# Substitutions in a minibinder against a CAP domain-containing protein

Our target was a CAP domain-containing protein from Acetobacteraceae.

Target sequence: MKKRALLLGLISSAVTMPARAWQGGIDEAVLQEVNAFRRSQGRPPLRLEGRLSRAAQLHSRDMLNHNRMSHSGSDGSDAGLRITRAGYRWRSYRENVGAGYMGVQDAVMGWVYSPGHRENLLADDVTQVGVGYADGPGMMAGNIPRRFWTLVLAAPR

Starting binder sequence: MMTPEEVRARVREKMREVFAQLGSKDREEREAIIDELVEEIFQIALDNGLQIFLAPENEDEAYMVIRLKDGSKFVIPLSLDPEEAQAALEQ

The two are predicted to dock like this:
Amino acid sequence: MKKRALLLGLISSAVTMPARAWQGGIDEAVLQEVNAFRRSQGRPPLRLEGRLSRAAQLHSRDMLNHNRMSHSGSDGSDAGLRITRAGYRWRSYRENVGAGYMGVQDAVMGWVYSPGHRENLLADDVTQVGVGYADGPGMMAGNIPRRFWTLVLAAPR
Amino acid sequence: MMTPEEVRARVREKMREVFAQLGSKDREEREAIIDELVEEIFQIALDNGLQIFLAPENEDEAYMVIRLKDGSKFVIPLSLDPEEAQAALEQ
Repeated sequence: MKKRALLLGLISSAVTMPARAWQGGIDEAVLQEVNAFRRSQGRPPLRLEGRLSRAAQLHSRDMLNHNRMSHSGSDGSDAGLRITRAGYRWRSYRENVGAGYMGVQDAVMGWVYSPGHRENLLADDVTQVGVGYADGPGMMAGNIPRRFWTLVLAAPR
Repeated sequence: MMTPEEVRARVREKMREVFAQLGSKDREEREAIIDELVEEIFQIALDNGLQIFLAPENEDEAYMVIRLKDGSKFVIPLSLDPEEAQAALEQ
């Protein structure tokens, strides 16, 4: 049986803290930041896609419910399987995940400054994105806020 | 409250301490001391009112990013591979 991912080996202790209020438009805000970055690098814009967002949202909630940040779902699924389950027939896909105190702008900038995550943001084999976000009270181990982000980038078959 | 330079120096000091130990440890032990390092870095950021983000790349690698008070971004590569971890200190 495989040990847990590198950054998820700690047992979390819940510390209550107010969840950031996330209202409608988070998908658009993330899209704007991603497309601003892509434009700055000469890449065409991406478009939101509802099935991708549904898969990403479910994955963020899965990470929250299991207090675990990973590309693997609690059922062993990868992003490709999750977007397939959401009804998206993909030709290609990529995924970024993350956790922390950051809002939309800072979450996207965190991925921009991370080489592998940046590569996914600039991919030329994708045309659409989906956004997921989930938070809850308390902390993961190590004082990490329970705010889980998922970004799925894909191109349809 | 620490200055951006002090935050960078403190975090790099912790990275140096932990990364020096990776080569002598098995995978489970490496995961444990890297998780402890992540905890310490988050605490430094929290104690100084700084925004911090954690993003796993794969089972062996991750990045943390702190936005410092001067607006600069402090990128902290993390790896279970001792050679890659040491390279992160050299940047």

Every structure and binding outcome here was predicted by computation, and none was measured.

## The binder's strands

Let's begin with isoleucine in place of Arg67, a second-strand residue that formed a salt bridge with the target's Asp106. This candidate's predicted binding fell far short of its parent's, the starting design. It could not be placed reliably on the target, plausibly because isoleucine had no charge to offer the aspartate.

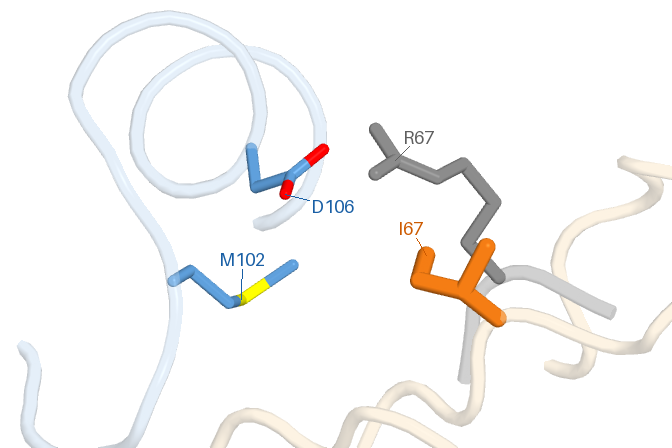
Isoleucine (orange) in place of Arg67 (gray), with the target's Met102 and Asp106 in blue. Only one of the repeated predictions is pictured each time, with dashes for its possible hydrogen bonds; the text follows the consensus of the predictions, so the two can differ.

Next came tyrosine in place of Phe53, a first-strand ring nestled among the target's Gly98, Ala99, Met102, Ala107, Gly110 and Trp111. Here, modelled binding suffered badly. No dependable complex emerged, which suggested that this largely nonpolar pocket lacked room or a partner for the added hydroxyl.

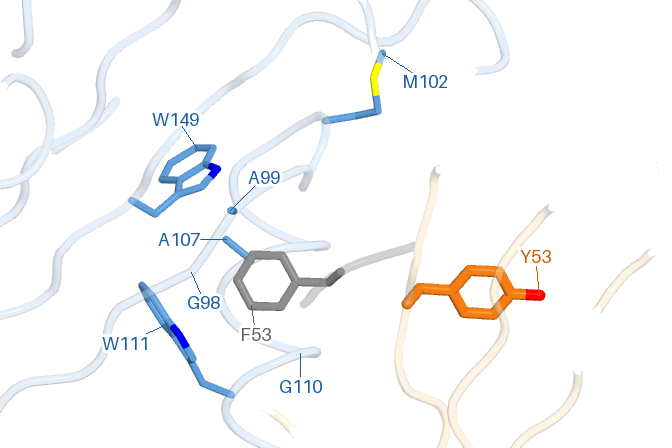
Tyrosine in place of Phe53, among target residues including Met102, Trp111 and Trp149.

Now consider alanine in place of Met64, a second-strand residue with no lasting target contact. This candidate was predicted to bind more tightly, and it became the parent. Alanine had no lasting contact either, although the binder's Asp35 gained a hydrogen bond to the backbone of the target's Leu6. The benefit was presumably indirect.

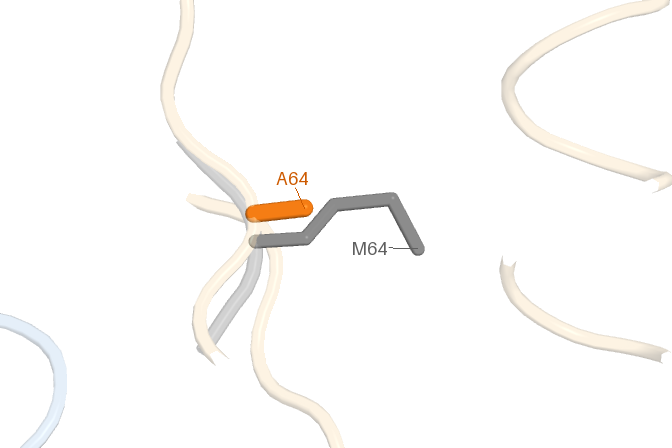
Alanine in place of Met64, with no target residue near enough to draw.

On the third strand came proline in place of Lys73, which lay against the target's Met109 and Tyr113. Computed affinity sank below the parent's. Proline kept only the Tyr113 contact. Its shorter reach may have mattered, as may its ring, which tends to disrupt the hydrogen bonding of strands.

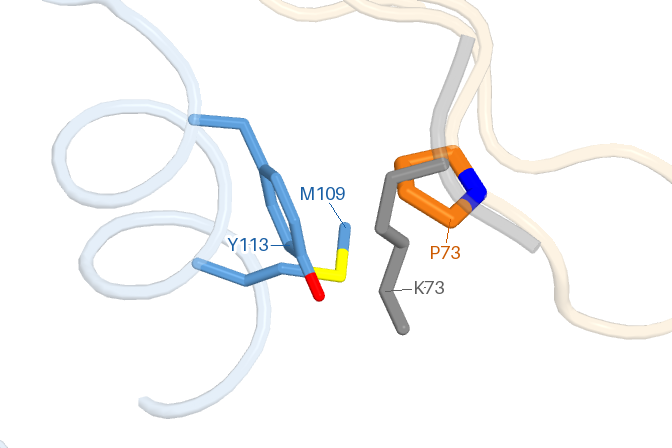
Proline in place of Lys73, beside the target's Met109 and Tyr113.

Then we had leucine in place of Val65, which rested on Gly110 and Tyr113 in a target helix. The candidate greatly underperformed the parent in predicted binding. Leucine only grazed those residues, and the target's Tyr101 lost both its contact with the binder's Leu46 and its backbone hydrogen bond with the binder's Ile52. The larger side chain probably wedged a close fit apart.

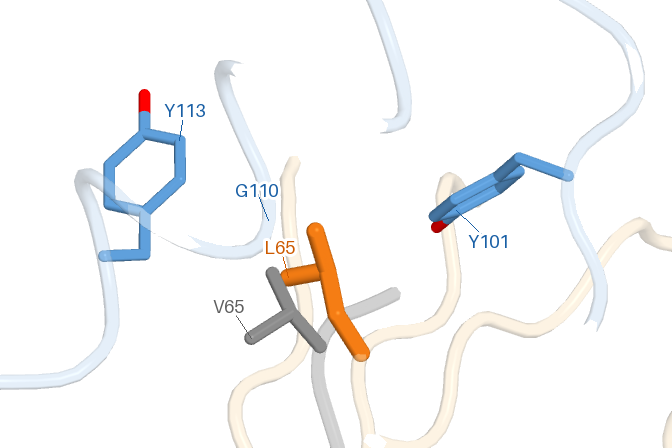
Leucine in place of Val65, with the target's Tyr101, Gly110 and Tyr113.

What about tyrosine in place of Glu61, which just brushed the target's Leu7? In the model, binding suffered. The ring made equally faint contact, and the binder's Asp35 lost its hydrogen bond to the target's Leu6. The contacts at position 61 itself did not explain the decline.

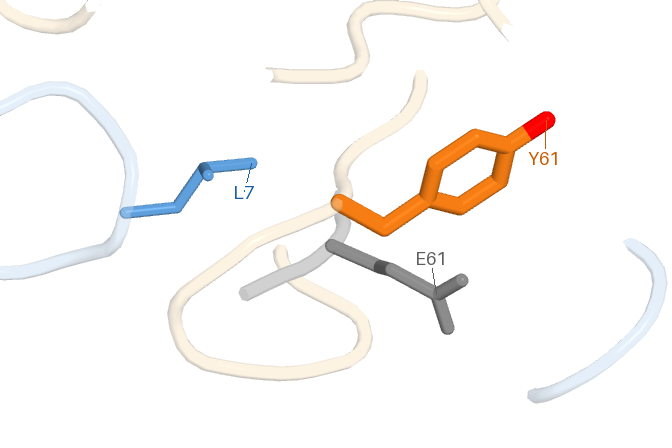
Tyrosine in place of Glu61, near the target's Leu7.

Back on the first strand came aspartate in place of Glu57, which sat against the target's Gly116 and His117. This candidate was expected to bind far more loosely than the parent. Aspartate only skimmed the target's His71, Gly116 and His117, and the binder shifted, its Asp35 letting go of the target's Leu6 and its Val65 of the target's Tyr113. With the charge unchanged, shorter reach was the likely cause.

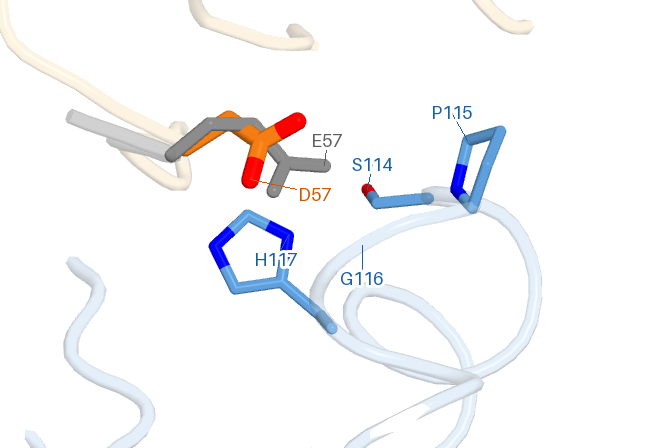
Aspartate in place of Glu57, alongside the target's Ser114 through His117.

## The loop and the strands that follow it

Just before the first strand came proline in place of Gln51, a loop residue in glancing contact with the target's Tyr101, Met102 and Asp106. Predicted affinity rose above the parent's, and the substitution was carried forward with Ala64.

Proline settled against the target's Met102 and Asp106, and the binder moved. Its Phe42, Glu57 and Arg67 gained packing against the target's Gly100, Pro115 and Asp106, respectively, while its Ala55 and Glu57 lost packing against the target's His117 and Gly116. Proline may have stiffened the loop in a suitable shape.

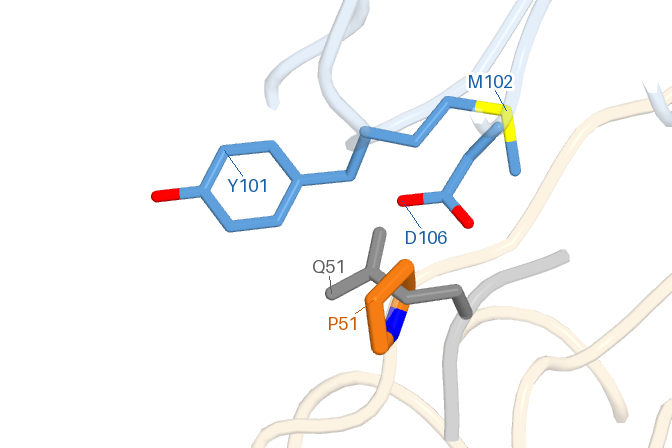
Proline in place of Gln51, with the target's Tyr101, Met102 and Asp106.

The next candidate had leucine in place of Arg67, which now leaned on the target's Asp106 as well as pairing with its charge. Modelled binding trailed the parent's by a wide margin. Leucine touched the target's Met102 and Asp106, but the salt bridge was gone. Despite some gains elsewhere, the binder's Pro51 left the target's Asp106, and its Val65 left the target's Gly110 and Tyr113. As with isoleucine, a nonpolar side chain apparently could not replace the charge.

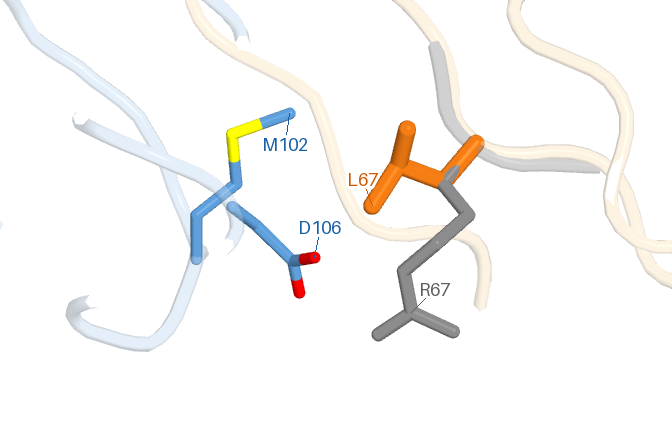
Leucine in place of Arg67, with the old binder overlaid on the new pose near the target's Met102 and Asp106.

Then came lysine in place of Phe53, whose pocket now also included the target's Trp149. Computed binding suffered severely. The binder adopted a different pose, with lysine making no sustained contact. Burying a charge is costly, and together with the tyrosine result, this pointed to a pocket suited to a plain nonpolar ring.

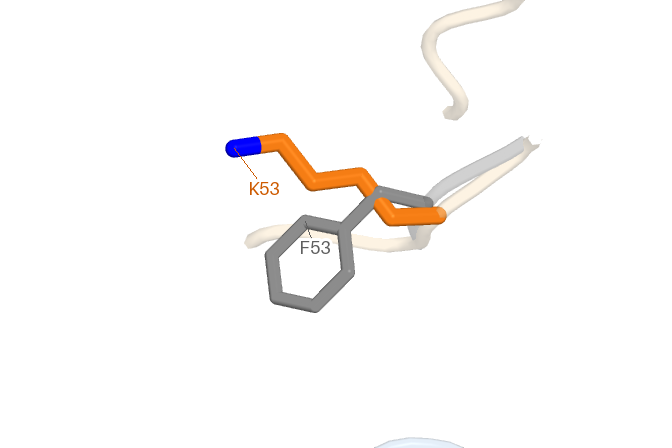
Lysine in place of Phe53, with the old binder overlaid on the new pose and no target residue close enough to show.

Now take glutamine in place of Glu57. In this parent, the glutamate touched the target's Ser114 and Pro115 and hydrogen-bonded to Ser114 and the Gly116 backbone. The candidate was predicted to bind more tightly and became the parent, retaining Ala64 and Pro51.

Glutamine lay against the target's Gly116 and His117 and hydrogen-bonded to the His117 backbone. The binder shifted, bringing its Val38 onto the target's Ile144 and its Glu39 onto the target's Gly142 and Asn143. Glutamine probably helped by keeping the length that aspartate lacked while offering a neutral amide able to donate hydrogen bonds.

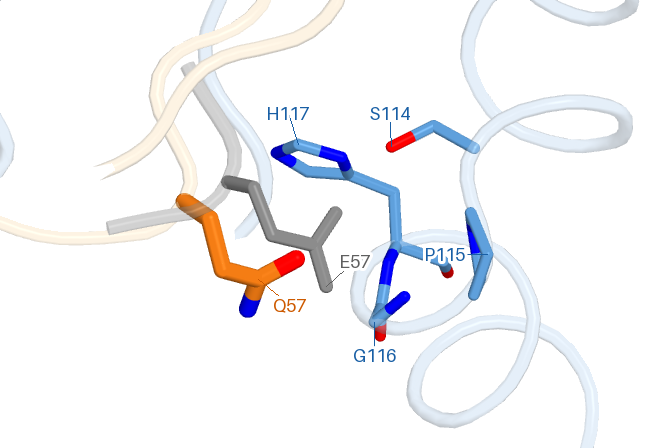
Glutamine in place of Glu57, alongside the target's Ser114 through His117.

Next was asparagine in place of Ile52, whose backbone hydrogen-bonded to that of the target's Tyr101. Expected affinity dropped far below the parent's, and no trustworthy arrangement of the complex emerged. Why should the side chain matter to a backbone bond? Isoleucine favors strand geometry much more than asparagine does, so it may have held the backbone in position.

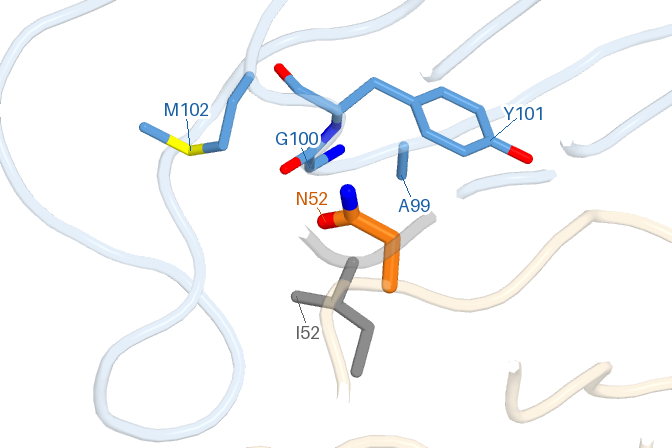
Asparagine in place of Ile52, opposite the target's Ala99 through Met102.

Back in the loop came isoleucine in place of Pro51, then resting on the target's Asp106. This candidate underperformed the parent in modelled binding. Isoleucine reached the target's Met102 as well as Asp106, but the binder's Glu39 and Leu54 lost the target's Gly142 and Ile144, respectively. Proline's value seemed to lie in shaping the loop more than in nonpolar bulk.

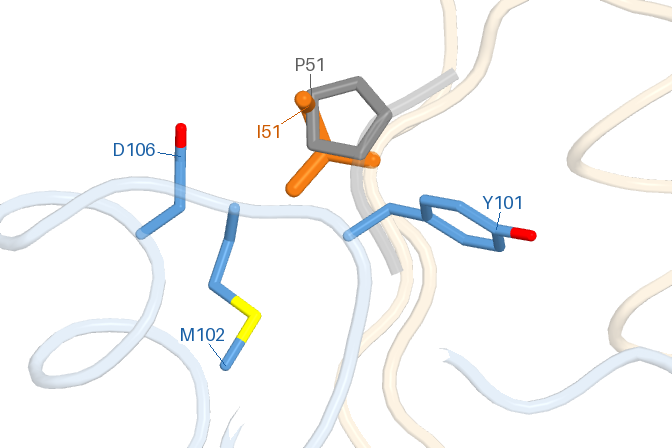
Isoleucine in place of Pro51, with the target's Tyr101, Met102 and Asp106.

## The binder's second helix

Let's turn to alanine in place of Glu39, which touched the target's Gly142 and Asn143. Predicted binding was essentially unaffected, and the parent stayed. Alanine kept only the Gly142 contact, suggesting that glutamate's charge and length contributed little.

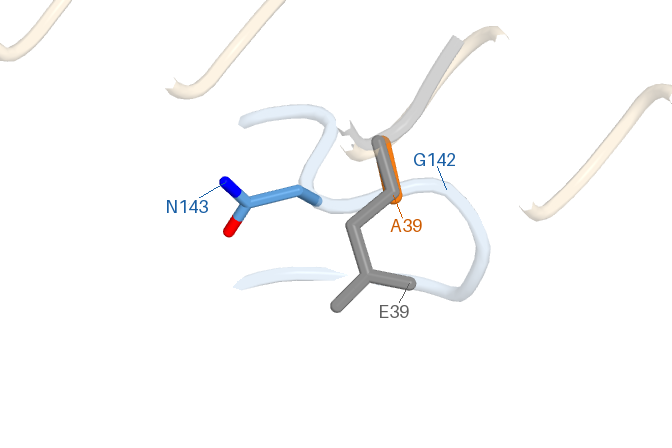
Alanine in place of Glu39, beside the target's Gly142 and Asn143.

Two turns along came alanine in place of Leu46, which pressed against the target's Tyr101. This candidate was computed to bind more loosely than the parent. Alanine met the target's Gly142 instead, and the binder's Val38 and Glu39 lost their contacts with the target's Gly142 through Ile144. Leucine's bulk had probably helped seat the helix.

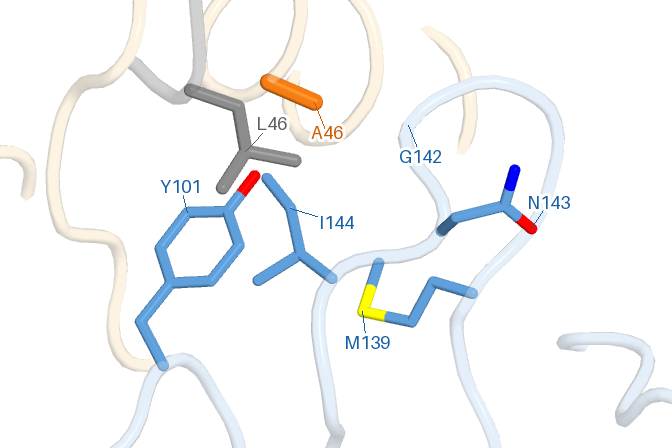
Alanine in place of Leu46, with target residues including Tyr101, Gly142 and Ile144.

## The interface as a whole

The best design combined proline in place of Gln51, glutamine in place of Glu57 and alanine in place of Met64. Its predicted binding was far better than the start's, and its interface was modelled with confidence.

Final binder sequence: MMTPEEVRARVREKMREVFAQLGSKDREEREAIIDELVEEIFQIALDNGLPIFLAPQNEDEAYAVIRLKDGSKFVIPLSLDPEEAQAALEQ

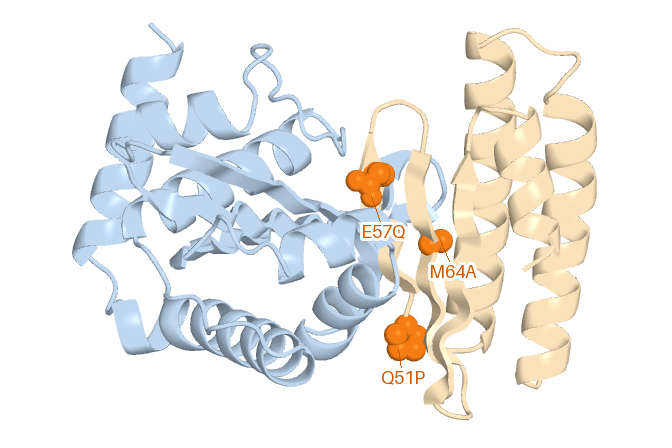
The final complex, with the target pale blue, the binder pale orange and the side chains that differ from the start as orange spheres.

So what did this target want? The predictions favored a binder strand whose Ile52 and Leu54 paired backbone to backbone with the target's Tyr101 and Ala99, with Phe53 between them filling the nonpolar pocket. They preferred a rigid proline at binder position 51 and a long, neutral glutamine at 57. Facing the target helix, they favored a compact valine at 65 and a positive arginine at 67 for the target's Asp106. On the binder's own helix, they favored a bulky leucine at 46, while 39 tolerated alanine. Away from the contacts, alanine was preferred to methionine at 64.

The predictions argued most strongly against a hydroxyl or a charge at binder position 53, asparagine at 52, a shorter side chain at 57, a larger one at 65 and a nonpolar one at 67. They also disfavored isoleucine at 51, tyrosine at 61 and proline at 73.